A phenylalanine sits on a long helix of the target, a winged helix-turn-helix transcriptional regulator, among leucines and charged side chains. A 69-residue minibinder is modelled against this surface. All structures and binding effects here are computed, and none is measured.

Target: MPDIFQILADPTRRRLVDALRGGERSVGELVEAVDIGQPGVSRQLGILEDARFVVVRPEGRRRLYALRPEPFRELDDWMTGYRGMWEARLDRFAVELDRRGRTRAKHREEGK

Starting binder: SMDNISKKEFVEAFWEIVPPFDDEKFKGYSEEQKERVAYIFIYILPRILPEYFPSKNIKRLKKKAKEFQ

Folding the sequences together gives this model.
């Protein structure tokens, strides 16, 4: 099964996932939600379906796409395993970037 | 401030500090794949899983990550 990070790397796939968070959508509704044509949307939906990120339910002549919750539940479980650590790590990350930014600015001034 | 940080520095610092991750998933990732993970974690995931990103710095980090898109 493809890594969730590889699946979410594509901007169109991210927009499709975002649109599907609100519930089931037809292909036509999803085409309206993104700025590429229906063949591109259908291709990305096929990738999501093959990766088991969505399911397809027929409704008359239409196909309704819905997110499968399992990949997101797995990500959520993994994130929960480190709950309480994310804030501290993100704060340290920001502090370190600030430190490196000051060091880099000083080197540019000295090099001139 | 982080205004002077390059994409390379952003990604390197991310991988030094943020991952308590299962590194087995990320073994063998190229530099480009590591950039994608850092971008997704900092910019994308807060939209999907906001409850895990309570840091007061997340807005600044997201803004910086967007610059590298």
């Amino acid at each position: 099964m493809p890594d969730i990070f590889q699946i979410l790397a594509d901007p169109t796939r991210r927009r499709l996932v975002d649109a599907l968070r609100g519930g089931e959508r037809s292909v036509g509704e999803l085409v309206e939600a993104v700025d590429i044509g229906q063949p591109g949307v259908s291709r990305q939906l096929g990738i999501l379906e093959d990766a088991r990120f969505v399911v397809v339910r027929p409704e008359g002549r239409r196909r309704l796409y819905a997110l499968r919750p399992e990949p997101f539940r797995e990500l959520d479980d993994w994130m929960t395993g480190y709950r309480g650590m994310w804030e501290a790590r993100l704060d340290r990350f920001a502090v370190e970037l600030d430190r490196r930014g000051r060091t880099r600015a000083k080197h540019r001034e000295e090099g001139k | 401030s982080m205004d002077n940080i390059s994409k390379k520095e952003f990604v390197e610092a991310f991988w030094e500090i943020v991952p308590p991750f299962d590194d087995e998933k990320f073994k063998g990732y190229s530099e480009e794949q590591k950039e994608r993970v850092a971008y997704i974690f900092i910019y994308i995931l807060p939209r999907i899983l906001p409850e895990y990103f309570p840091s007061k710095n997340i807005k600044r980090l997201k803004k910086k990550a967007k610059e590298f898109q």

Each variant mutates the template, the best binder so far. The residues it touches are the target's.

## Variant 1

Problem: Binder N4 hydrogen-bonds to target G101, R104 and R108; I40 rests against F5, L8 and A9. Is N4W/I40K expected to enhance or reduce affinity?

Solution: A large reduction is expected. No reliable complex emerges. Burying lysine's charge could be costly, as could replacing a polar amide with bulky tryptophan.

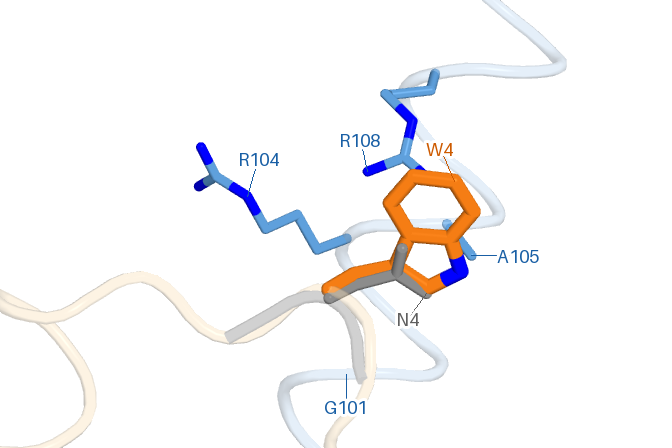
N4W overlaid on the earlier pose near target G101, R104 and R108, with the old side chain gray, the new orange and target residues blue. Each close-up shows one of several predicted models, with close polar atoms joined by dashes; the discussion ignores those that don't recur across predictions.

## Variant 2

Problem: Binder I44 contacts target R14; I48 grazes L8 and R21. Say whether I44K/I48D hurts or helps predicted binding.

Solution: It hurts in the model. K44 finds no stable partner and D48 only brushes R14. Lysine may be repelled by that arginine.

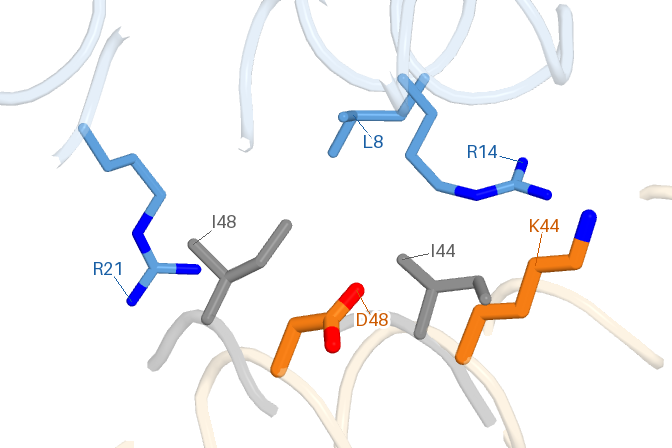
I44K and I48D near target L8, R14 and R21.

## Variant 3

Problem: Binder I17 lies against target R92, F93 and E96, and F26 against F5. Which way does predicted binding move with I17L/F26W?

Solution: The prediction stays roughly flat. L17 loses R92, while W26 keeps F5 and adds W78. Both positions seem to accept similar side chains.

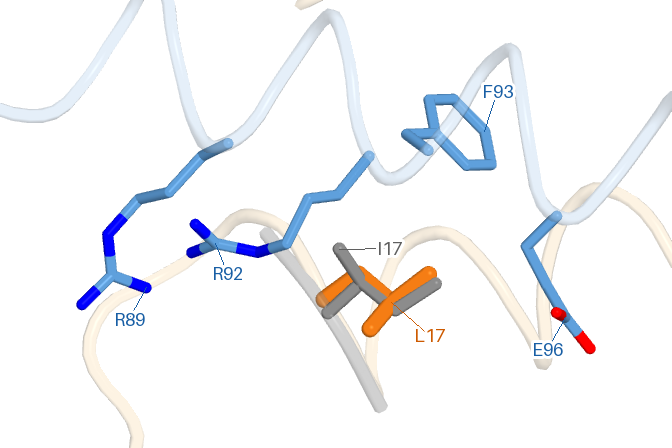
I17L beside target R92, F93 and E96.

## Variant 4

Problem: Binder E9 forms a salt bridge with target R104; V37 touches F5. After E9I/V37L, is the binder predicted to attach better?

Solution: No, it is predicted to attach less well. I9 meets R100 instead, L37 keeps F5, and binder M2 loses its contacts. Removing a polar partner for R104 may contribute.

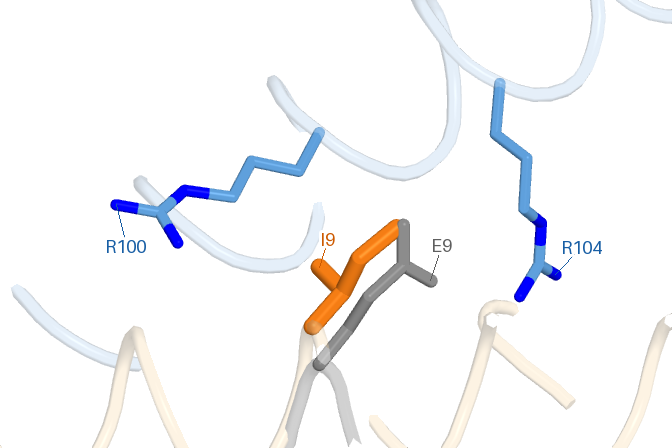
E9I near target R100 and R104.

## Variant 5

Problem: Binder P54 touches target E87; N57 hydrogen-bonds to D91 and touches A94. Does P54K/N57H leave predicted binding unchanged?

Solution: No, predicted binding rises, and this becomes the template. H57 lies against D91 and A94, while K54 skims E87. Lysine may suit this acidic stretch, though neither mutation is tested alone.

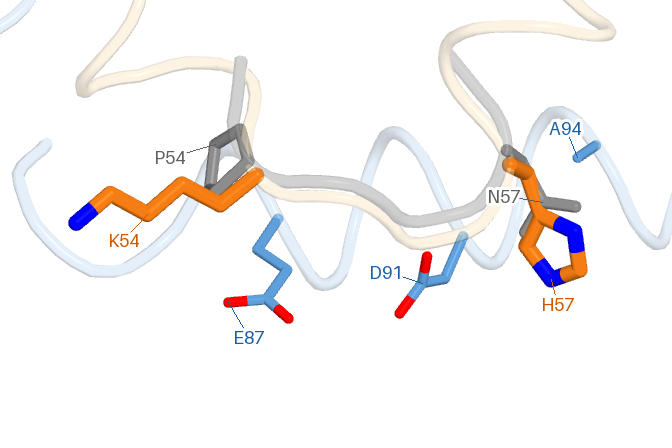
P54K and N57H by target E87, D91 and A94.

## Variant 6

Problem: Binder Y52 hydrogen-bonds to target D76 and T80 and touches M79 and W86; Q69 grazes R14. With Y52L/Q69D, does the modelled hold differ?

Solution: Yes, the modelled hold weakens. L52 keeps only M79, and D69 has no lasting contact. Leucine probably cannot span the patch that the ring covers.

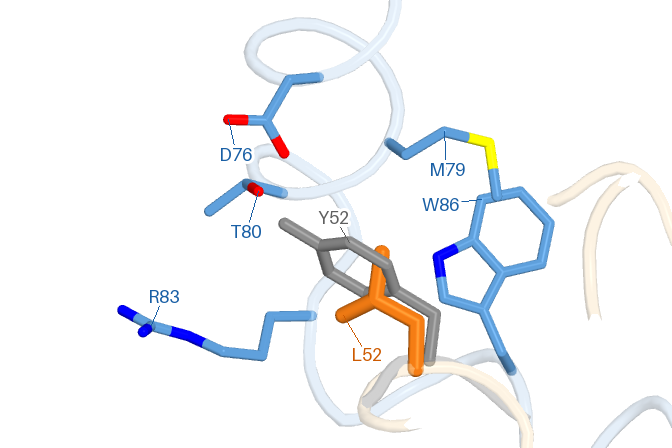
Y52L among target D76, M79, T80 and W86.

## Variant 7

Problem: Binder S6 hydrogen-bonds to target R104; L49 sits against L75 and D76. Is S6I/L49K expected to raise or lower affinity?

Solution: It is expected to lower it greatly. The binder cannot be placed reliably. Isoleucine forfeits a hydroxyl and lysine brings charge beside L75; either could matter.

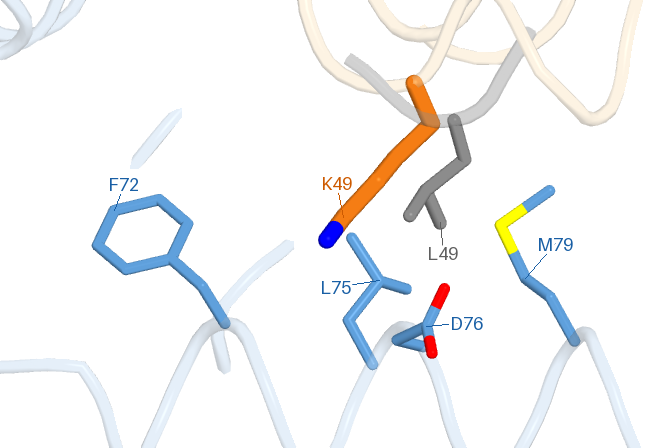
L49K near target L75, D76 and M79.

## Variant 8

Problem: Binder I17 touches target R92, F93 and E96, F21 has no stable partner, and R36 touches A9. Does I17V/F21L/R36A help or hurt predicted binding?

Solution: It hurts, by prediction. V17 and A36 keep those neighbors, and L21 reaches Y82 and M85. These contacts do not explain the decline.

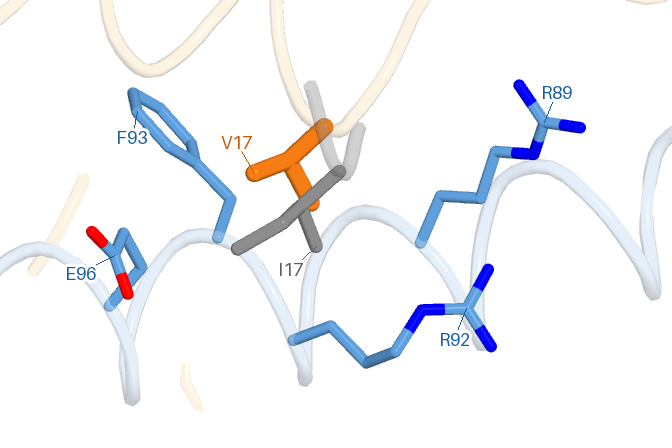
I17V beside target R92, F93 and E96.

## Variant 9

Problem: Binder I5 contacts target L97, R100 and G101; R47 forms a salt bridge with D18. Where does predicted binding go with I5V/R47K?

Solution: It stays about level in the model. V5 retains L97 and R100, while K47 merely brushes R21. The salt bridge appears dispensable.

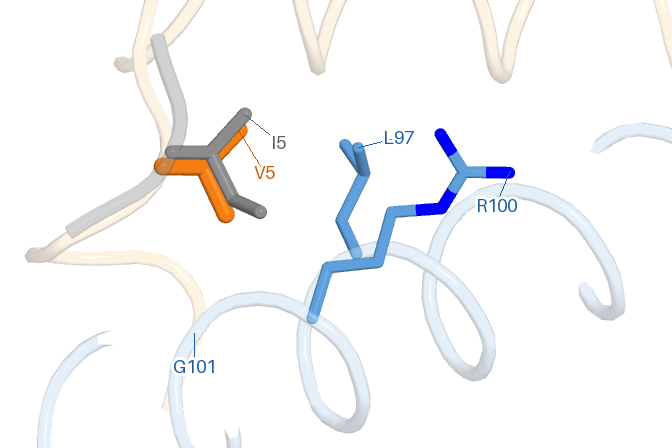
I5V near target L97, R100 and G101.

## Variant 10

Problem: Binder F10 presses on target F93 and L97, and V18 on W86, L90 and F93. Does F10I/V18L make the binder attach better in the model?

Solution: No, predicted attachment is far poorer. I10 hardly reaches its partners, and L18 loses F93. Poorer coverage of that hydrophobic ring is a likely cause.

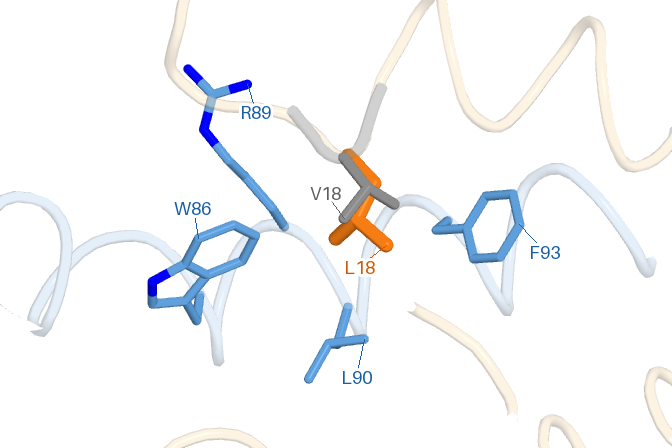
V18L among target W86, R89, L90 and F93.

## Variant 11

Problem: Binder N4 hydrogen-bonds to target R104 and R108; V18 nestles against W86, L90 and F93. Is predicted binding unchanged by N4D/V18S?

Solution: No, predicted binding falls steeply. D4 loses R108 and S18 only skims R89. As with leucine, position 18 leaves F93, suggesting that valine fits particularly well.

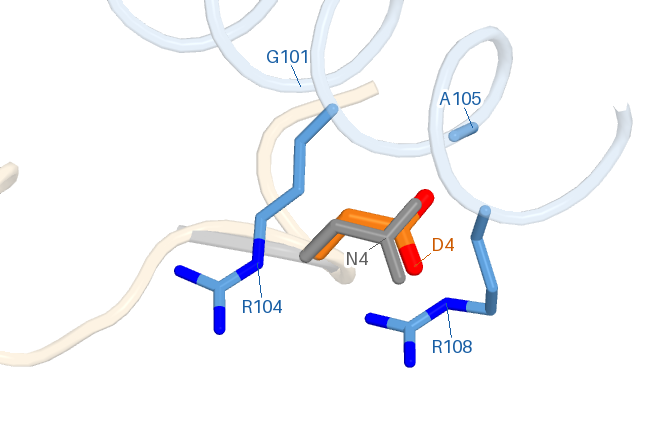
N4D near target G101, R104 and R108.

## Variant 12

Problem: Binder E9 pairs with target R104, I17 touches R92, F93 and E96, and D23 hydrogen-bonds to W78. Does E9Q/I17G/D23S alter the predicted hold?

Solution: Yes, the predicted hold improves, making this the template. Q9 and S23 hydrogen-bond to R104 and W78, and G17 keeps only a backbone bond to R89. Glycine may ease the turn ending the binder's first helix, but credit cannot be assigned.

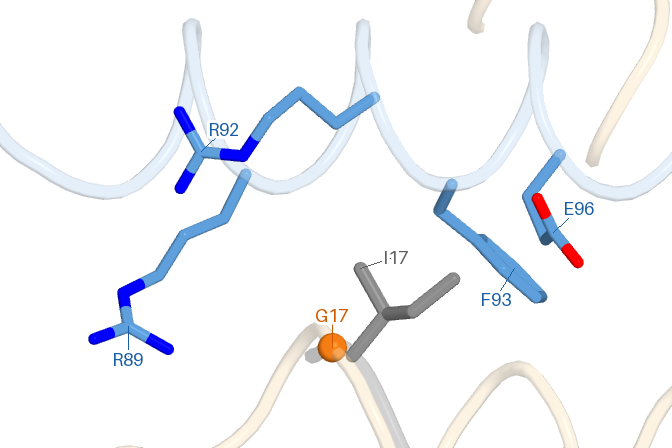
I17G near target R89, R92, F93 and E96.

## Variant 13

Problem: Binder N4 bonds to target R104 and R108; Y52 engages D76, M79, T80, R83 and W86. Should N4D/Y52H enhance or reduce predicted affinity?

Solution: A reduction is expected. D4 forms a salt bridge with R108 but loses R104, and H52 loses R83 and W86. Histidine's smaller ring may cover too little.

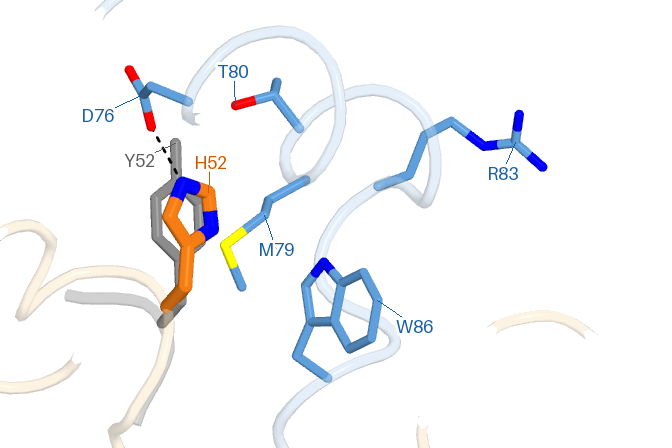
Y52H among target D76, M79, T80, R83 and W86.

## Variant 14

Problem: Binder S6 grazes target R104; F26 lies against F5 and W78. Say whether S6L/F26L helps or hurts modelled binding.

Solution: It hurts modelled binding severely, leaving no dependable arrangement. Position 26 may need an aromatic ring, or position 6 may again reject a larger hydrophobic side chain.

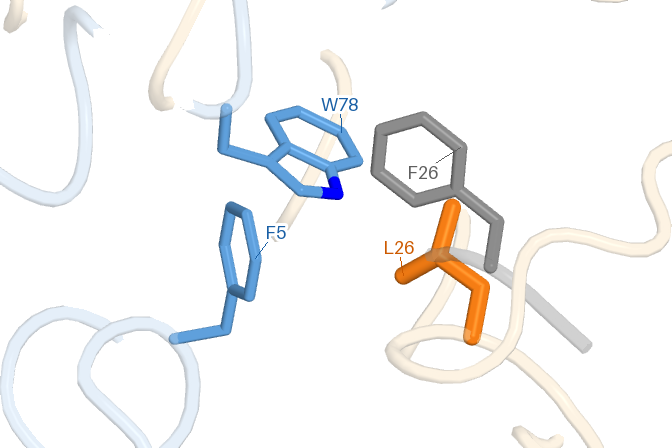
F26L beside target F5 and W78.

## Variant 15

Problem: Binder Q33 touches target Q6, and I44 touches R14. In which direction does Q33D/I44D move predicted binding?

Solution: Downward, in the prediction. D44 forms a salt bridge with R14, but D33 loses Q6. Both charges at position 44 accompany declines, hinting that hydrophobic contact suits it better.

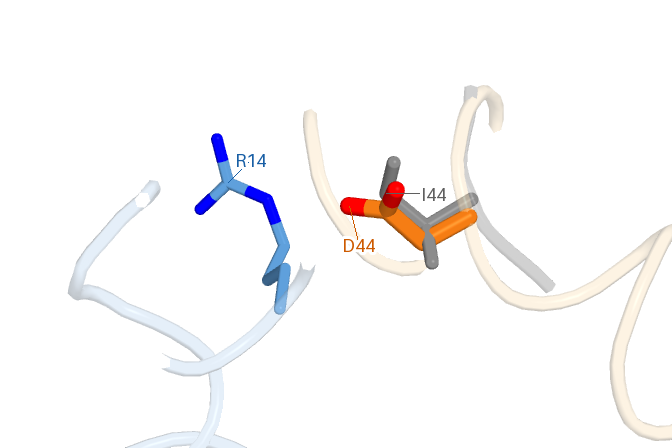
I44D beside target R14.

## Variant 16

Problem: Binder S6 grazes target R104; I40 rests against F5, L8 and A9. Is attachment predicted to improve after S6T/I40V?

Solution: Yes, better attachment is predicted, and this becomes the template. Both positions keep their neighbors, while binder Q33 and R36 gain hydrogen bonds to target Q6. Smaller valine may let its helix settle closer, though threonine could also contribute.

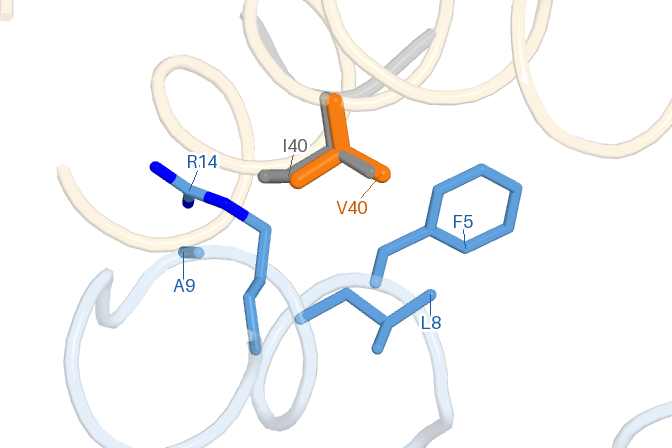
I40V beside target F5, L8 and A9.

## Variant 17

Problem: Binder Y29 hydrogen-bonds to target D3; Y52 bonds to D76 and touches M79, T80 and W86. Does Y29K/Y52F leave modelled binding as it is?

Solution: No, modelled binding drops sharply, and no convincing complex forms. Either lost tyrosine could be responsible.

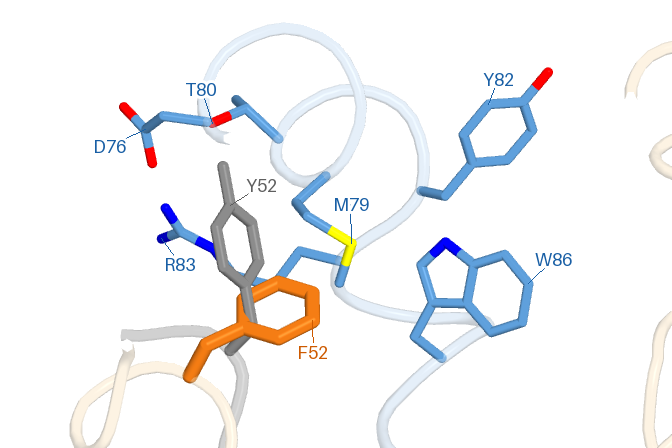
Y52F near target D76, M79, T80 and W86.

## Variant 18

Problem: Binder N4 bonds to target R104 and R108; Y52 engages D76, M79, T80 and W86. With N4Q/Y52F, is the predicted hold any different?

Solution: Not really; the predicted hold is about the same. Q4 keeps both bonds, and F52 loses only D76. The ring seems to matter more than the hydroxyl, pointing to Y29K as the likelier problem in variant 17.

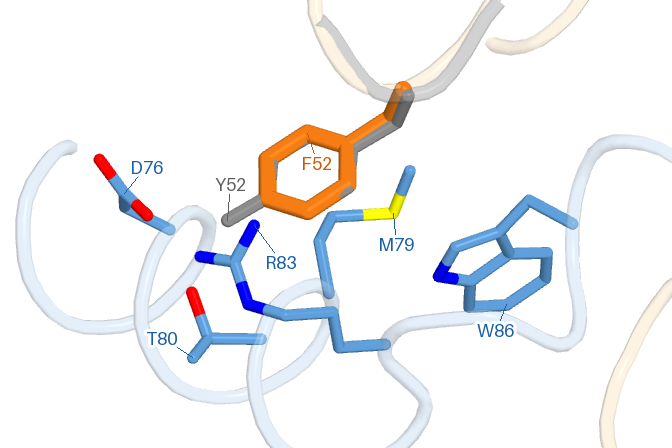
Y52F among target D76, M79, T80 and W86.

## What the target wants

The best design is variant 16, carrying S6T/E9Q/I17G/D23S/I40V/P54K/N57H, and it is predicted to bind far better than the start.

Final binder: SMDNITKKQFVEAFWEGVPPFDSEKFKGYSEEQKERVAYVFIYILPRILPEYFKSKHIKRLKKKAKEFQ

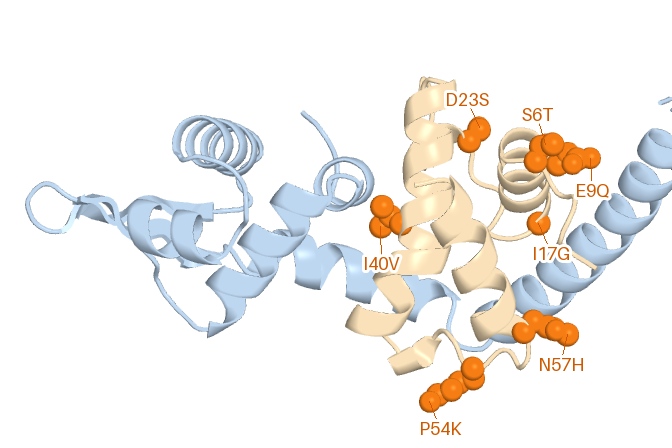
The final complex, target pale blue and binder pale orange, with mutated side chains as orange spheres.

Because mutations come in groups, preferences at single positions are inferences. The predictions favor hydrophobic cover across the site: binder F10 and V18 on target F93, a large aromatic at 26 against F5 and W78, and tyrosine or phenylalanine at 52 over M79 and W86. They also favor compact V40 against target F5, L8 and A9, with I44 and L49 left hydrophobic.

At the edges, the predictions favor polar binder residues: an amide at 4 for target R104 and R108, serine or threonine at 6, Y29 for target D3, and K54/H57 by the acidic stretch. Position 17 needs no side chain. They disfavor charges at 40, 44 and 49, smaller replacements for the aromatics, and large hydrophobic residues at 4 and 6. A new salt bridge is no guarantee of better predicted binding.